Scientist: The target is the Saccharophagus degradans protein Propeptide, PepSY and peptidase M4, or possibly one domain of it: MKTLTLLVSMGALCISLQTMAENHKVGATLNKKQALPISEIPANVLAAIKPLAPDLAIAQAEKEWKHGNVYIDVEGTLPNGQEIEFDLLQTGNTWQVVEVQRDLMWEATPQNVRDALVADSPKFKAKRIIESVQHGQNITVYEFYSVDADGKESRKEVKVEAGKAEVLQKEWQH

The starting nanobody, numbered sequentially like the target, is: QVQLVESGGGLVQAGGSLRLSCAASGSIYGAVLIGWYRQAPGKQRELVAAIINDDELKYADSVKGRFTLSRDNAKNTVYLQMNSLKPEDTAVYYCNVYKRGSYWGQGTQVTVSS

Predicted complex (target, then binder):
């Protein structure tokens, strides 16, 4: 879900071509991601995922340090072929699922969400849709991705809270 | 995160061929765009060839019929076969994947001498 712009931390912020010749570090707290071999995923991370996706075929994992917190992100596929990601936050000695993200087809996207997007951006043609459930919260964010004929990227987000769909003016902070 | 590493660039005579490869560190399946851009000196970066939404092949008009985009999902690798190269194809070629974010390789130089 996060927009990986080309640059932050760089990295975390994007951009283009503001040259990186100066080698500046971003901010006081450095956010960092690191691939995590599947064999090194902690057992209690796997145990937290199991009730939500007992048949998950894990494809990859990452460890992430962000805003003073430690996360493990586990990505894989369900038996029906659907891609899904679980983001877990470390709390003391435990890991808690805080976000579940999966790909959706337009037809499987809730009607109120589709209606909100079409009303806000009637020419937007979604090529990829990600449902991001903020686990333990009553919020779901739907991310819509598109590219035009020249490869220009665009993105929209719709938040559902208490059954109400709202197109976001700023990217959802995860 | 997806990291992309290009290879296969070099110097070639006009009319020759090169095959560019882009190896990805993670899955590229399901990406909104997987493809190649190029940038010649003093020019803006332009789309050369892409797979959009896993099924639509798109080529710049200047390369249609000469370049072929393909991929090997088992190897997480994207290829650009470039035939009948012209001096105008001289540029740095970049691999790009747009999935949840936009990921770029470091670029590989292609130089076509007349």
């Amino acid at each position: 879900m996060k927009t990986l712009t080309l640059l932050v931390s760089m990295g975390a912020l994007c951009i283009s071509l503001q040259t990186m010749a100066e080698n500046h570090k971003v901010g006081a707290t450095l956010n960092k991601k690191q691939a995590l071999p599947i064999s090194e995923i902690p057992a209690n991370v796997l145990a937290a995922i199991k009730p939500l996706a007992p048949d998950l075929a894990i494809a990859q994992a990452e460890k992430e340090w962000k805003h003073g917190n430690v996360y493990i992100d586990v990505e894989g596929t369900l038996p029906n072929g659907q891609e899904i990601e679980f983001d877990l936050l470390q709390t003391g000695n435990t890991w808690q699922v805080v976000e579940v993200q999966r790909d959706l087809m337009w037809e499987a996207t809730p009607q109120n969400v589709r209606d909100a997007l079409v009303a806000d951006s009637p020419k937007f043609k979604a090529k990829r849709i990600i449902e991001s459930v903020q686990h333990g919260q009553n919020i779901t964010v739907y991310e819509f991705y598109s590219v035009d004929a020249d490869g220009k990227e665009s993105r929209k987000e719709v938040k559902v809270e208490a059954g109400k769909a709202e197109v976001l003016q700023k990217e959802w902070q995860h | 995160q997806v990291q992309l590493v290009e290879s296969g660039g070099g110097l070639v005579q006009a009319g020759g061929s090169l095959r560019l490869s882009c190896a990805a560190s993670g899955s590229i399946y399901g990406a909104v765009l997987i493809g190649w851009y190029r940038q010649a000196p003093g020019k803006q970066r332009e789309l050369v060839a892409a797979i959009i939404n896993d099924d639509e092949l798109k080529y710049a008009d200047s390369v249609k019929g000469r370049f072929t985009l393909s991929r090997d999902n088992a190897k997480n690798t994207v290829y650009l076969q470039m035939n009948s190269l012209k001096p105008e194809d001289t540029a740095v070629y970049y691999c790009n994947v747009y999935k949840r974010g936009s990921y770029w390789g470091q670029g590989t130089q292609v130089t076509v001498s007349s």

Colleague: Every complex we discuss is a model, so the binding outcomes are predictions, not measurements.

Scientist: The first variant is G26L/V32L/L33Y/S102I. What do the original residues touch?

Colleague: In the binder's CDR1, Gly26 grazes target Gln60, Val32 rests against Lys127, Arg128, Ser146 and Val147, and Leu33 also meets Val147. Ser102, in CDR3, hydrogen-bonds to target Glu153. The variant scores far below the start and has no reliable placement. Crowding or the loss of the serine hydroxyl could be responsible, but four simultaneous mutations leave that open.

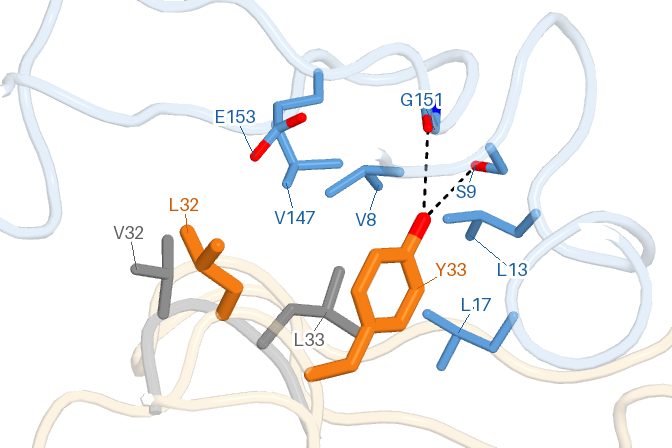
V32L and L33Y near target Val147, Gly151 and Glu153, with old side chains gray, new ones orange and target residues blue. In every panel, a dashed line is a polar contact in that particular model; the description keeps to bonds found in a majority of the models.

Scientist: What about S102G alone?

Colleague: That removes the side chain bonded to target Glu153. Predicted affinity decreases, and the binding mode becomes uncertain. The hydroxyl probably helps secure CDR3, and glycine may also loosen the loop.

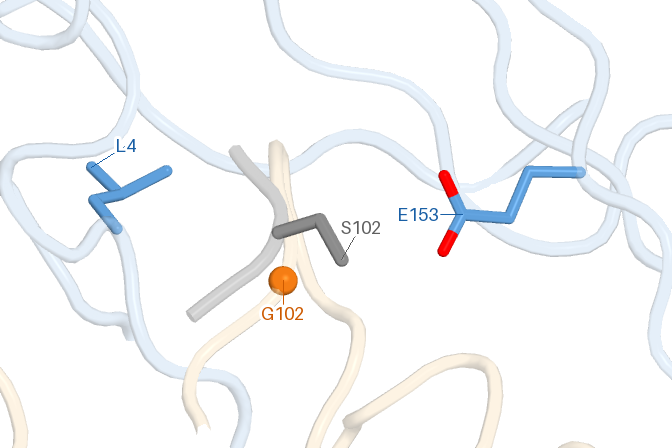
S102G with target Glu153 and Leu4.

Scientist: And R100Q, also in CDR3?

Colleague: Binder Arg100 forms a salt bridge with target Glu85, hydrogen-bonds to Gln101 and lies against Ile130, close to the like-charged Arg128. Predicted affinity falls sharply, with no dependable pose. Glutamine can still hydrogen-bond, so the missing charge and reach are the likely problems.

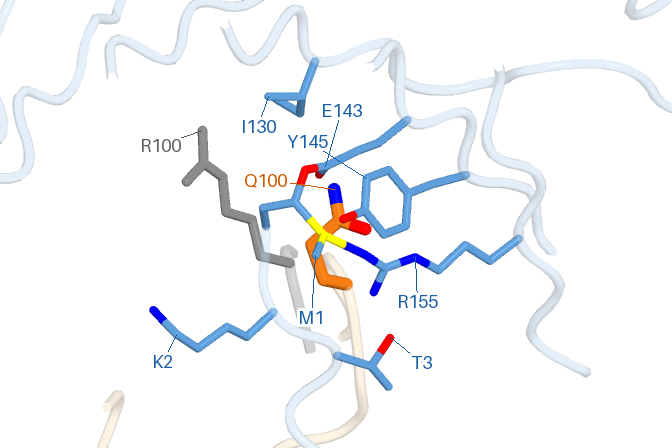
R100Q, overlaid on the earlier design's pose, with target Ile130, Glu143, Tyr145 and Arg155.

Scientist: What happens next door with K99F?

Colleague: Binder Lys99 pairs with target Glu75 and Glu83 while leaning on Arg128, another positive residue. The mutation is predicted to weaken binding, and the complex cannot be modeled with confidence. Phenylalanine would remove any repulsion from Arg128, but that apparently cannot repay the loss of two salt bridges.

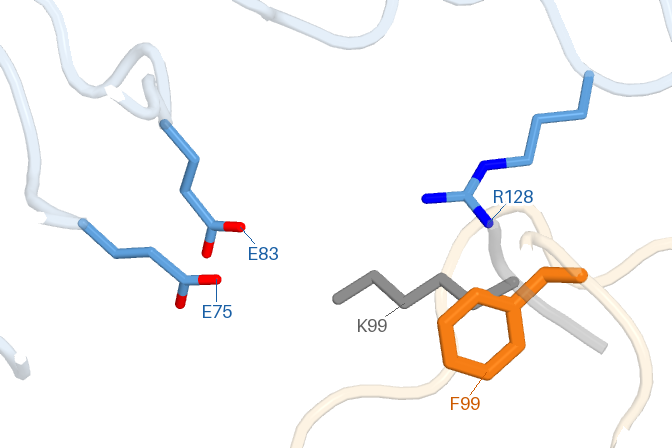
K99F with target Glu75, Glu83 and Arg128.

Scientist: How does Y103F fare?

Colleague: Tyr103, in the binder's CDR3, has no lasting contact with the target. Predicted affinity is essentially unchanged. Phenylalanine makes no stable contact either, so the hydroxyl seems unimportant here. The starting sequence remains the working design.

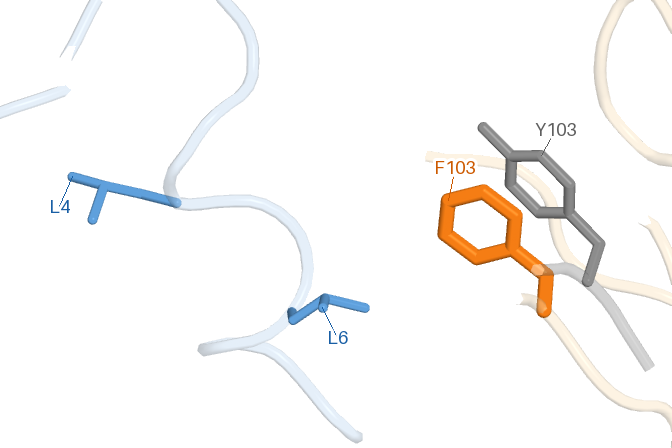
Y103F with target Leu4 and Leu6.

Scientist: What does G30K do in CDR1?

Colleague: Binder Gly30 only brushes target Arg128. Predicted affinity increases, and this variant becomes the working design. The lysine makes just glancing contact with Asp103 and Arg128, too little to explain the gain. Extra positive charge near the target's acidic residues is one possibility.

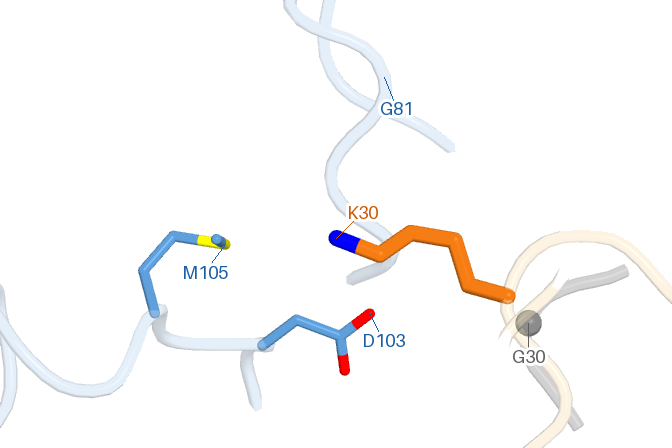
G30K with target Gly81, Asp103 and Met105.

Scientist: Suppose we add Y29R beside it.

Colleague: Binder Tyr29 skims target Glu83. The variant scores above the working design, so Arg29 is carried forward with Lys30. The arginine forms salt bridges with Glu75 and Glu83, and the nanobody shifts position. Binder Lys30 now reaches Glu75, Arg100 pairs with Glu99, and Gln1 makes a backbone hydrogen bond with target Lys33. A long, positive side chain probably suits these acidic strands better than tyrosine, though the benefit may be spread across the rearranged interface.

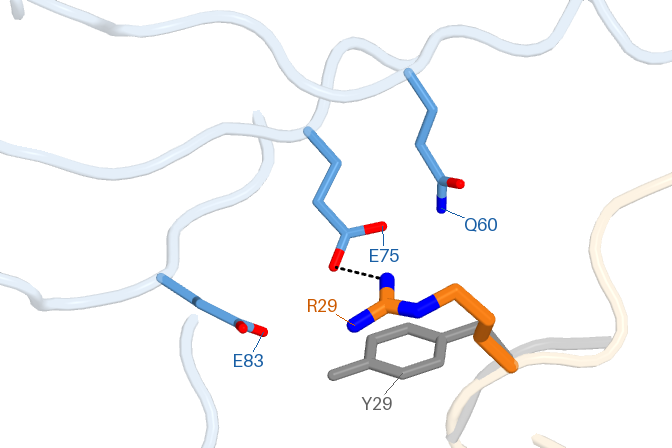
Y29R with target Gln60, Glu75 and Glu83, the old binder overlaid on the new pose.

Scientist: How about R29Y/K30G/Y98F/G101R?

Colleague: That restores the original CDR1 and alters CDR3. Binder Arg29 and Lys30 both pair with target Glu75 and Glu83, and Lys30 also bonds to Asp103 and the Arg128 backbone. Binder Tyr98 lies against Tyr145, Val147 and Glu153 and hydrogen-bonds to the Ser154 backbone, while Gly101 has no persistent partner.

Predicted affinity decreases steeply. The pose moves, and Tyr29 and Gly30 make only faint contacts. Phe98 keeps Tyr145 and Glu153, and Arg101 finds no regular partner. Losing the CDR1 salt bridges is the likeliest cause, although this variant does not isolate it.

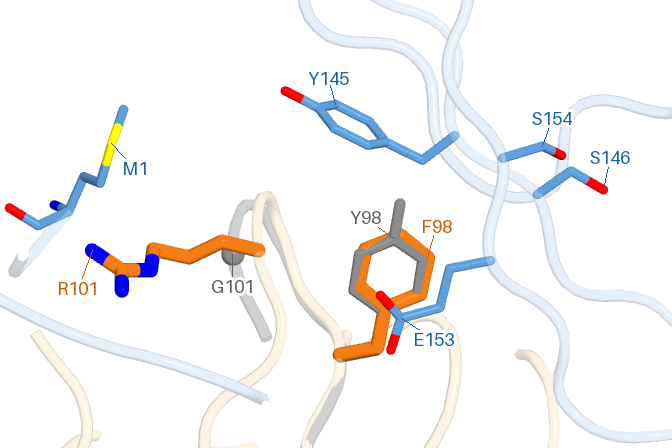
Y98F and G101R with target Tyr145, Ser146, Glu153 and Ser154, the old binder overlaid on the new pose.

Scientist: What does N53G change in CDR2?

Colleague: Binder Asn53 touches target Lys127 and hydrogen-bonds to its backbone. The variant scores about level with the working design, which stays as it is. Glycine loses those contacts, and the binder's Gln1 bond to Lys33 and Arg100 bridge to Glu99 also disappear. Evidently not every modeled bond is essential.

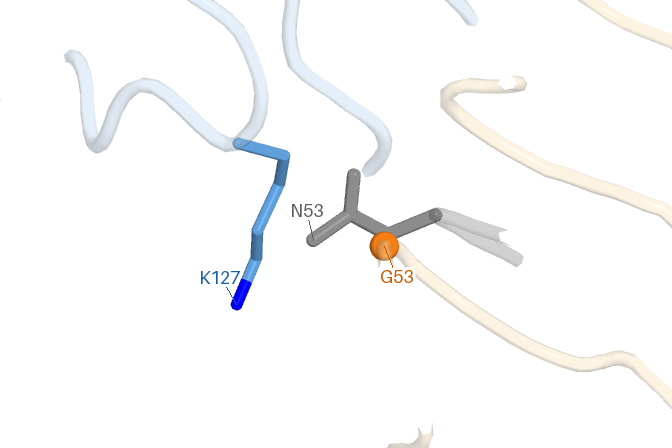
N53G with target Lys127.

Scientist: And Y98F by itself?

Colleague: This removes the binder hydroxyl near the target's Ser154 backbone and leaves the ring that meets Tyr145, Val147 and Glu153. Predicted affinity holds about steady, and the mutation is not adopted on its own. Phenylalanine loses the hydrogen bond and the Val147 contact but still covers Tyr145 and Glu153, suggesting that the ring does the useful work.

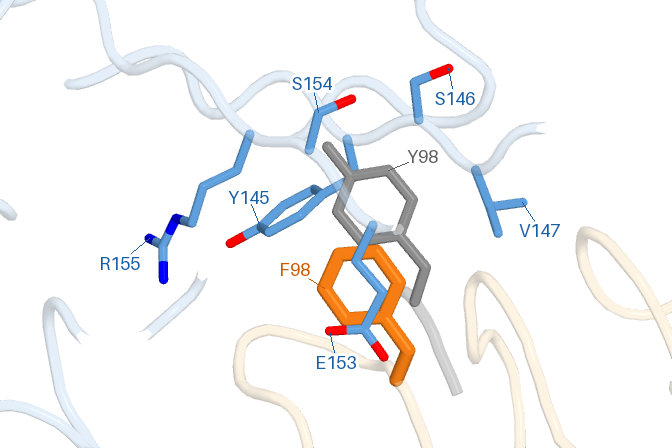
Y98F with target Tyr145, Val147, Glu153 and Ser154.

Scientist: What about combining N53D/K58I/Y98F/R100K?

Colleague: Binder Asn53 and Tyr98 sit as before, and CDR2's Lys58 touches target Ala149. Binder Arg100 now pairs with Glu99 and Glu143, hydrogen-bonds to Gln101, His174 and the Arg155 backbone, and rests on Ile130 and Tyr145.

The combination is predicted to weaken binding. Lys100 retains only Gln101 and Ile130, Asp53 touches Lys127 without the backbone bond, and Ile58 hardly reaches Ala149. Phe98 behaves as before, and binder Lys30 loses Glu75. I suspect R100K, since lysine cannot match arginine's broad spread of hydrogen-bond donors, but the other mutations may contribute.

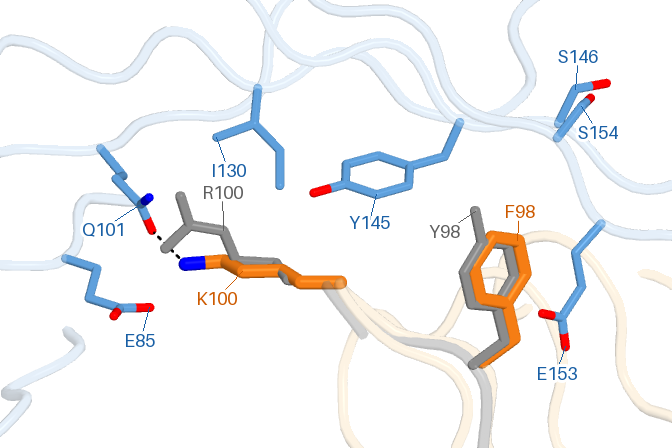
R100K and Y98F with target Gln101, Ile130, Tyr145 and Glu153.

Scientist: And I52T/K58N/Y98F/G101R?

Colleague: In the binder's CDR2, Ile52 contacts target Val147 and Lys58 contacts Ala149. Tyr98 lies against Tyr145 and its neighbors, and Gly101 has no consistent contact. Predicted affinity rises, and all four mutations enter the working design.

In a shifted pose, Thr52 meets Lys127, and binder Asp54 gains a salt bridge to that same lysine. Asn58 just grazes Ala149, Phe98 keeps Tyr145 and Glu153, and Arg101 stays unengaged. A few contacts go, including binder Val32's with Tyr145. A more polar, less positive CDR2 may fit better around Lys127, but no single mutation can take the credit. Y98F alone is neutral, and Y98F/G101R also appears in a variant that scores far lower.

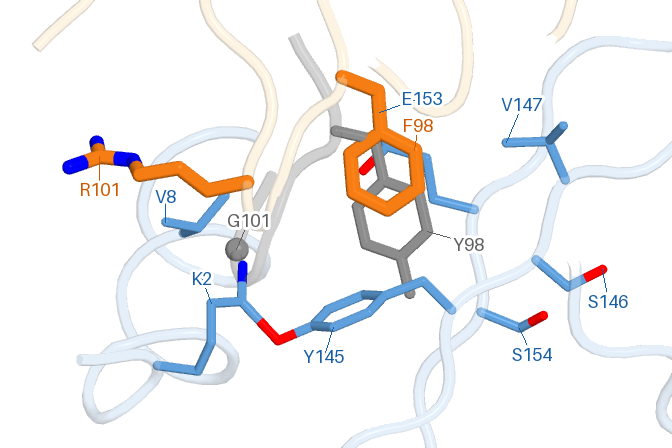
Y98F and G101R with target Tyr145, Val147, Glu153 and Ser154.

Scientist: What if we then make F98L?

Colleague: Binder Phe98 sits against target Tyr145 and Glu153. The variant scores far below the working design. Leucine keeps only Glu153, and as the pose changes, binder Lys30 comes off Arg128 while Val32 picks up Tyr145. With tyrosine and phenylalanine both tolerated, this position seems to need a broad aromatic face rather than hydrophobicity alone.

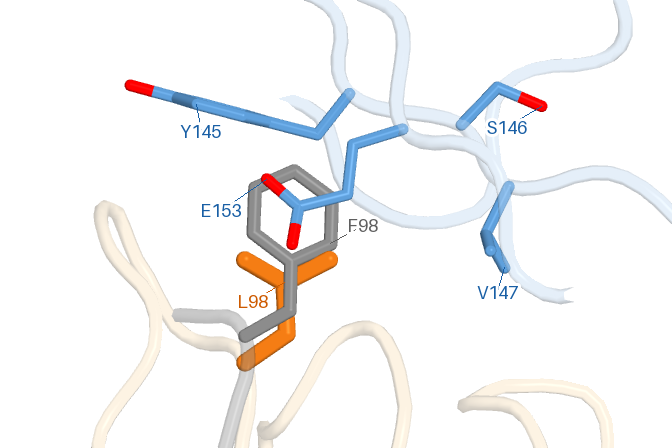
F98L with target Tyr145, Ser146, Val147 and Glu153.

Scientist: How does D54R do in CDR2?

Colleague: Binder Asp54 forms the salt bridge with target Lys127. Predicted affinity falls. Arginine still touches Lys127 and hydrogen-bonds to the Ala126 backbone, and binder Asn58 gains a bond to the Ala149 backbone. Those additions apparently do not offset replacing an attractive charge pair with two positive charges.

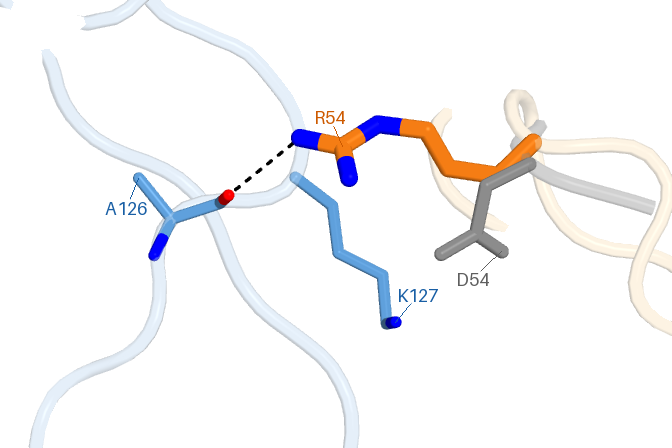
D54R with target Ala126 and Lys127.

Scientist: And V32P in CDR1?

Colleague: Binder Val32 nestles among target Lys127, Arg128 and Val147. Proline is predicted to weaken binding greatly, and no trustworthy arrangement emerges. It is close to valine in size, but it restricts the backbone and lacks an amide hydrogen, so it may distort the loop that also carries Arg29 and Lys30.

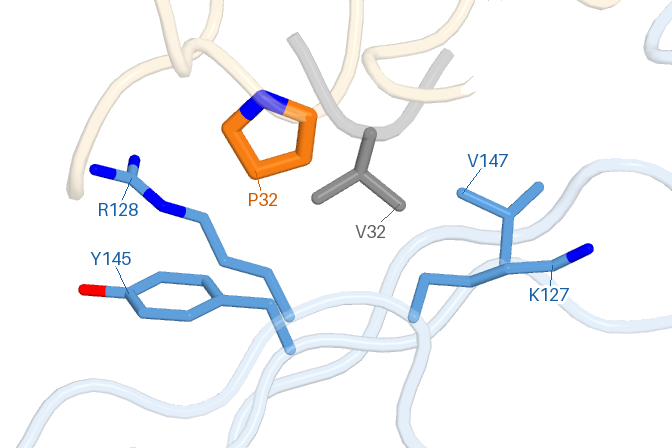
V32P with target Lys127, Arg128, Tyr145 and Val147.

Scientist: What about K30D/V32L/N58S/R100W?

Colleague: Binder Lys30 pairs with target Glu75, Glu83 and Asp103 beside Arg128, Val32 sits as just described, and Asn58 brushes Ala149. Binder Arg100 engages Glu143, Gln101, Ile130 and Tyr145. Predicted affinity decreases by a wide margin, and the binder's placement is unresolved. Aspartate would face three acidic residues, tryptophan cannot form a salt bridge, and leucine may crowd valine's site. Any or all of these could matter.

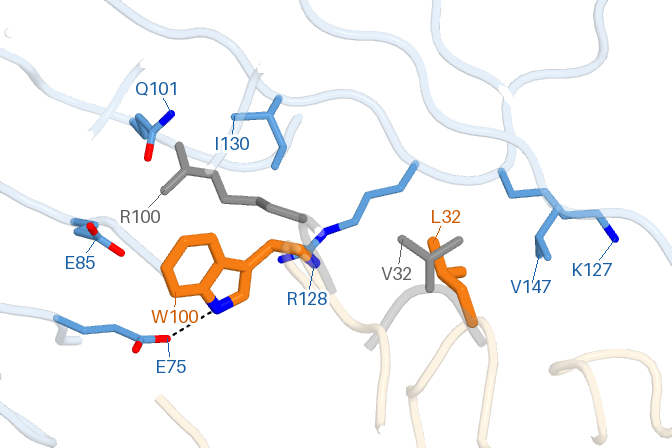
R100W and V32L with target Glu75, Glu85, Gln101, Lys127, Arg128, Ile130 and Val147.

Scientist: Which design comes out best overall?

Colleague: The one carrying Y29R/G30K/I52T/K58N/Y98F/G101R. It scores far above the start, and its interface is modeled with confidence. Its sequence is: QVQLVESGGGLVQAGGSLRLSCAASGSIRKAVLIGWYRQAPGKQRELVAAITNDDELNYADSVKGRFTLSRDNAKNTVYLQMNSLKPEDTAVYYCNVFKRRSYWGQGTQVTVSS

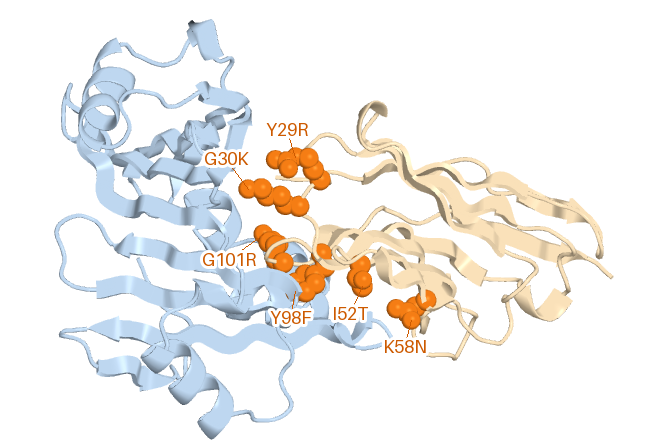
The whole final complex, with the target pale blue, the binder pale orange and side chains that differ from the start as orange spheres.

Scientist: So what does this target want from a binder?

Colleague: The predictions favor charges matched to each patch of a mostly strand-built surface. Binder Arg29 and Lys30 supply positive side chains for target Glu83, with Lys30 also reaching Glu75 and Asp103. Target Lys127 suits the opposite charge, supplied by binder Asp54 and Glu56, though only position 54 is probed by mutation.

In CDR3, they favor an aromatic ring at 98 against target Tyr145, arginine at 100 for Glu143, Gln101 and Ile130, and serine at 102 for Glu153. Lys99 matters in the starting pose but is not a main contact in the final one. Binder Val32 and Leu33 provide compact packing on target Val147, while framework Tyr37 and Leu47 meet Gly151 and Asp150. Binder Asn53 and the hydroxyls at 98 and 103 appear dispensable.

The models argue against removing the positive charges that face the acidic strands, and against proline at 32, arginine at 54, leucine at 98 or glycine at 102. Larger side chains at 32 and 33 also look risky, although that evidence comes only from combined mutations.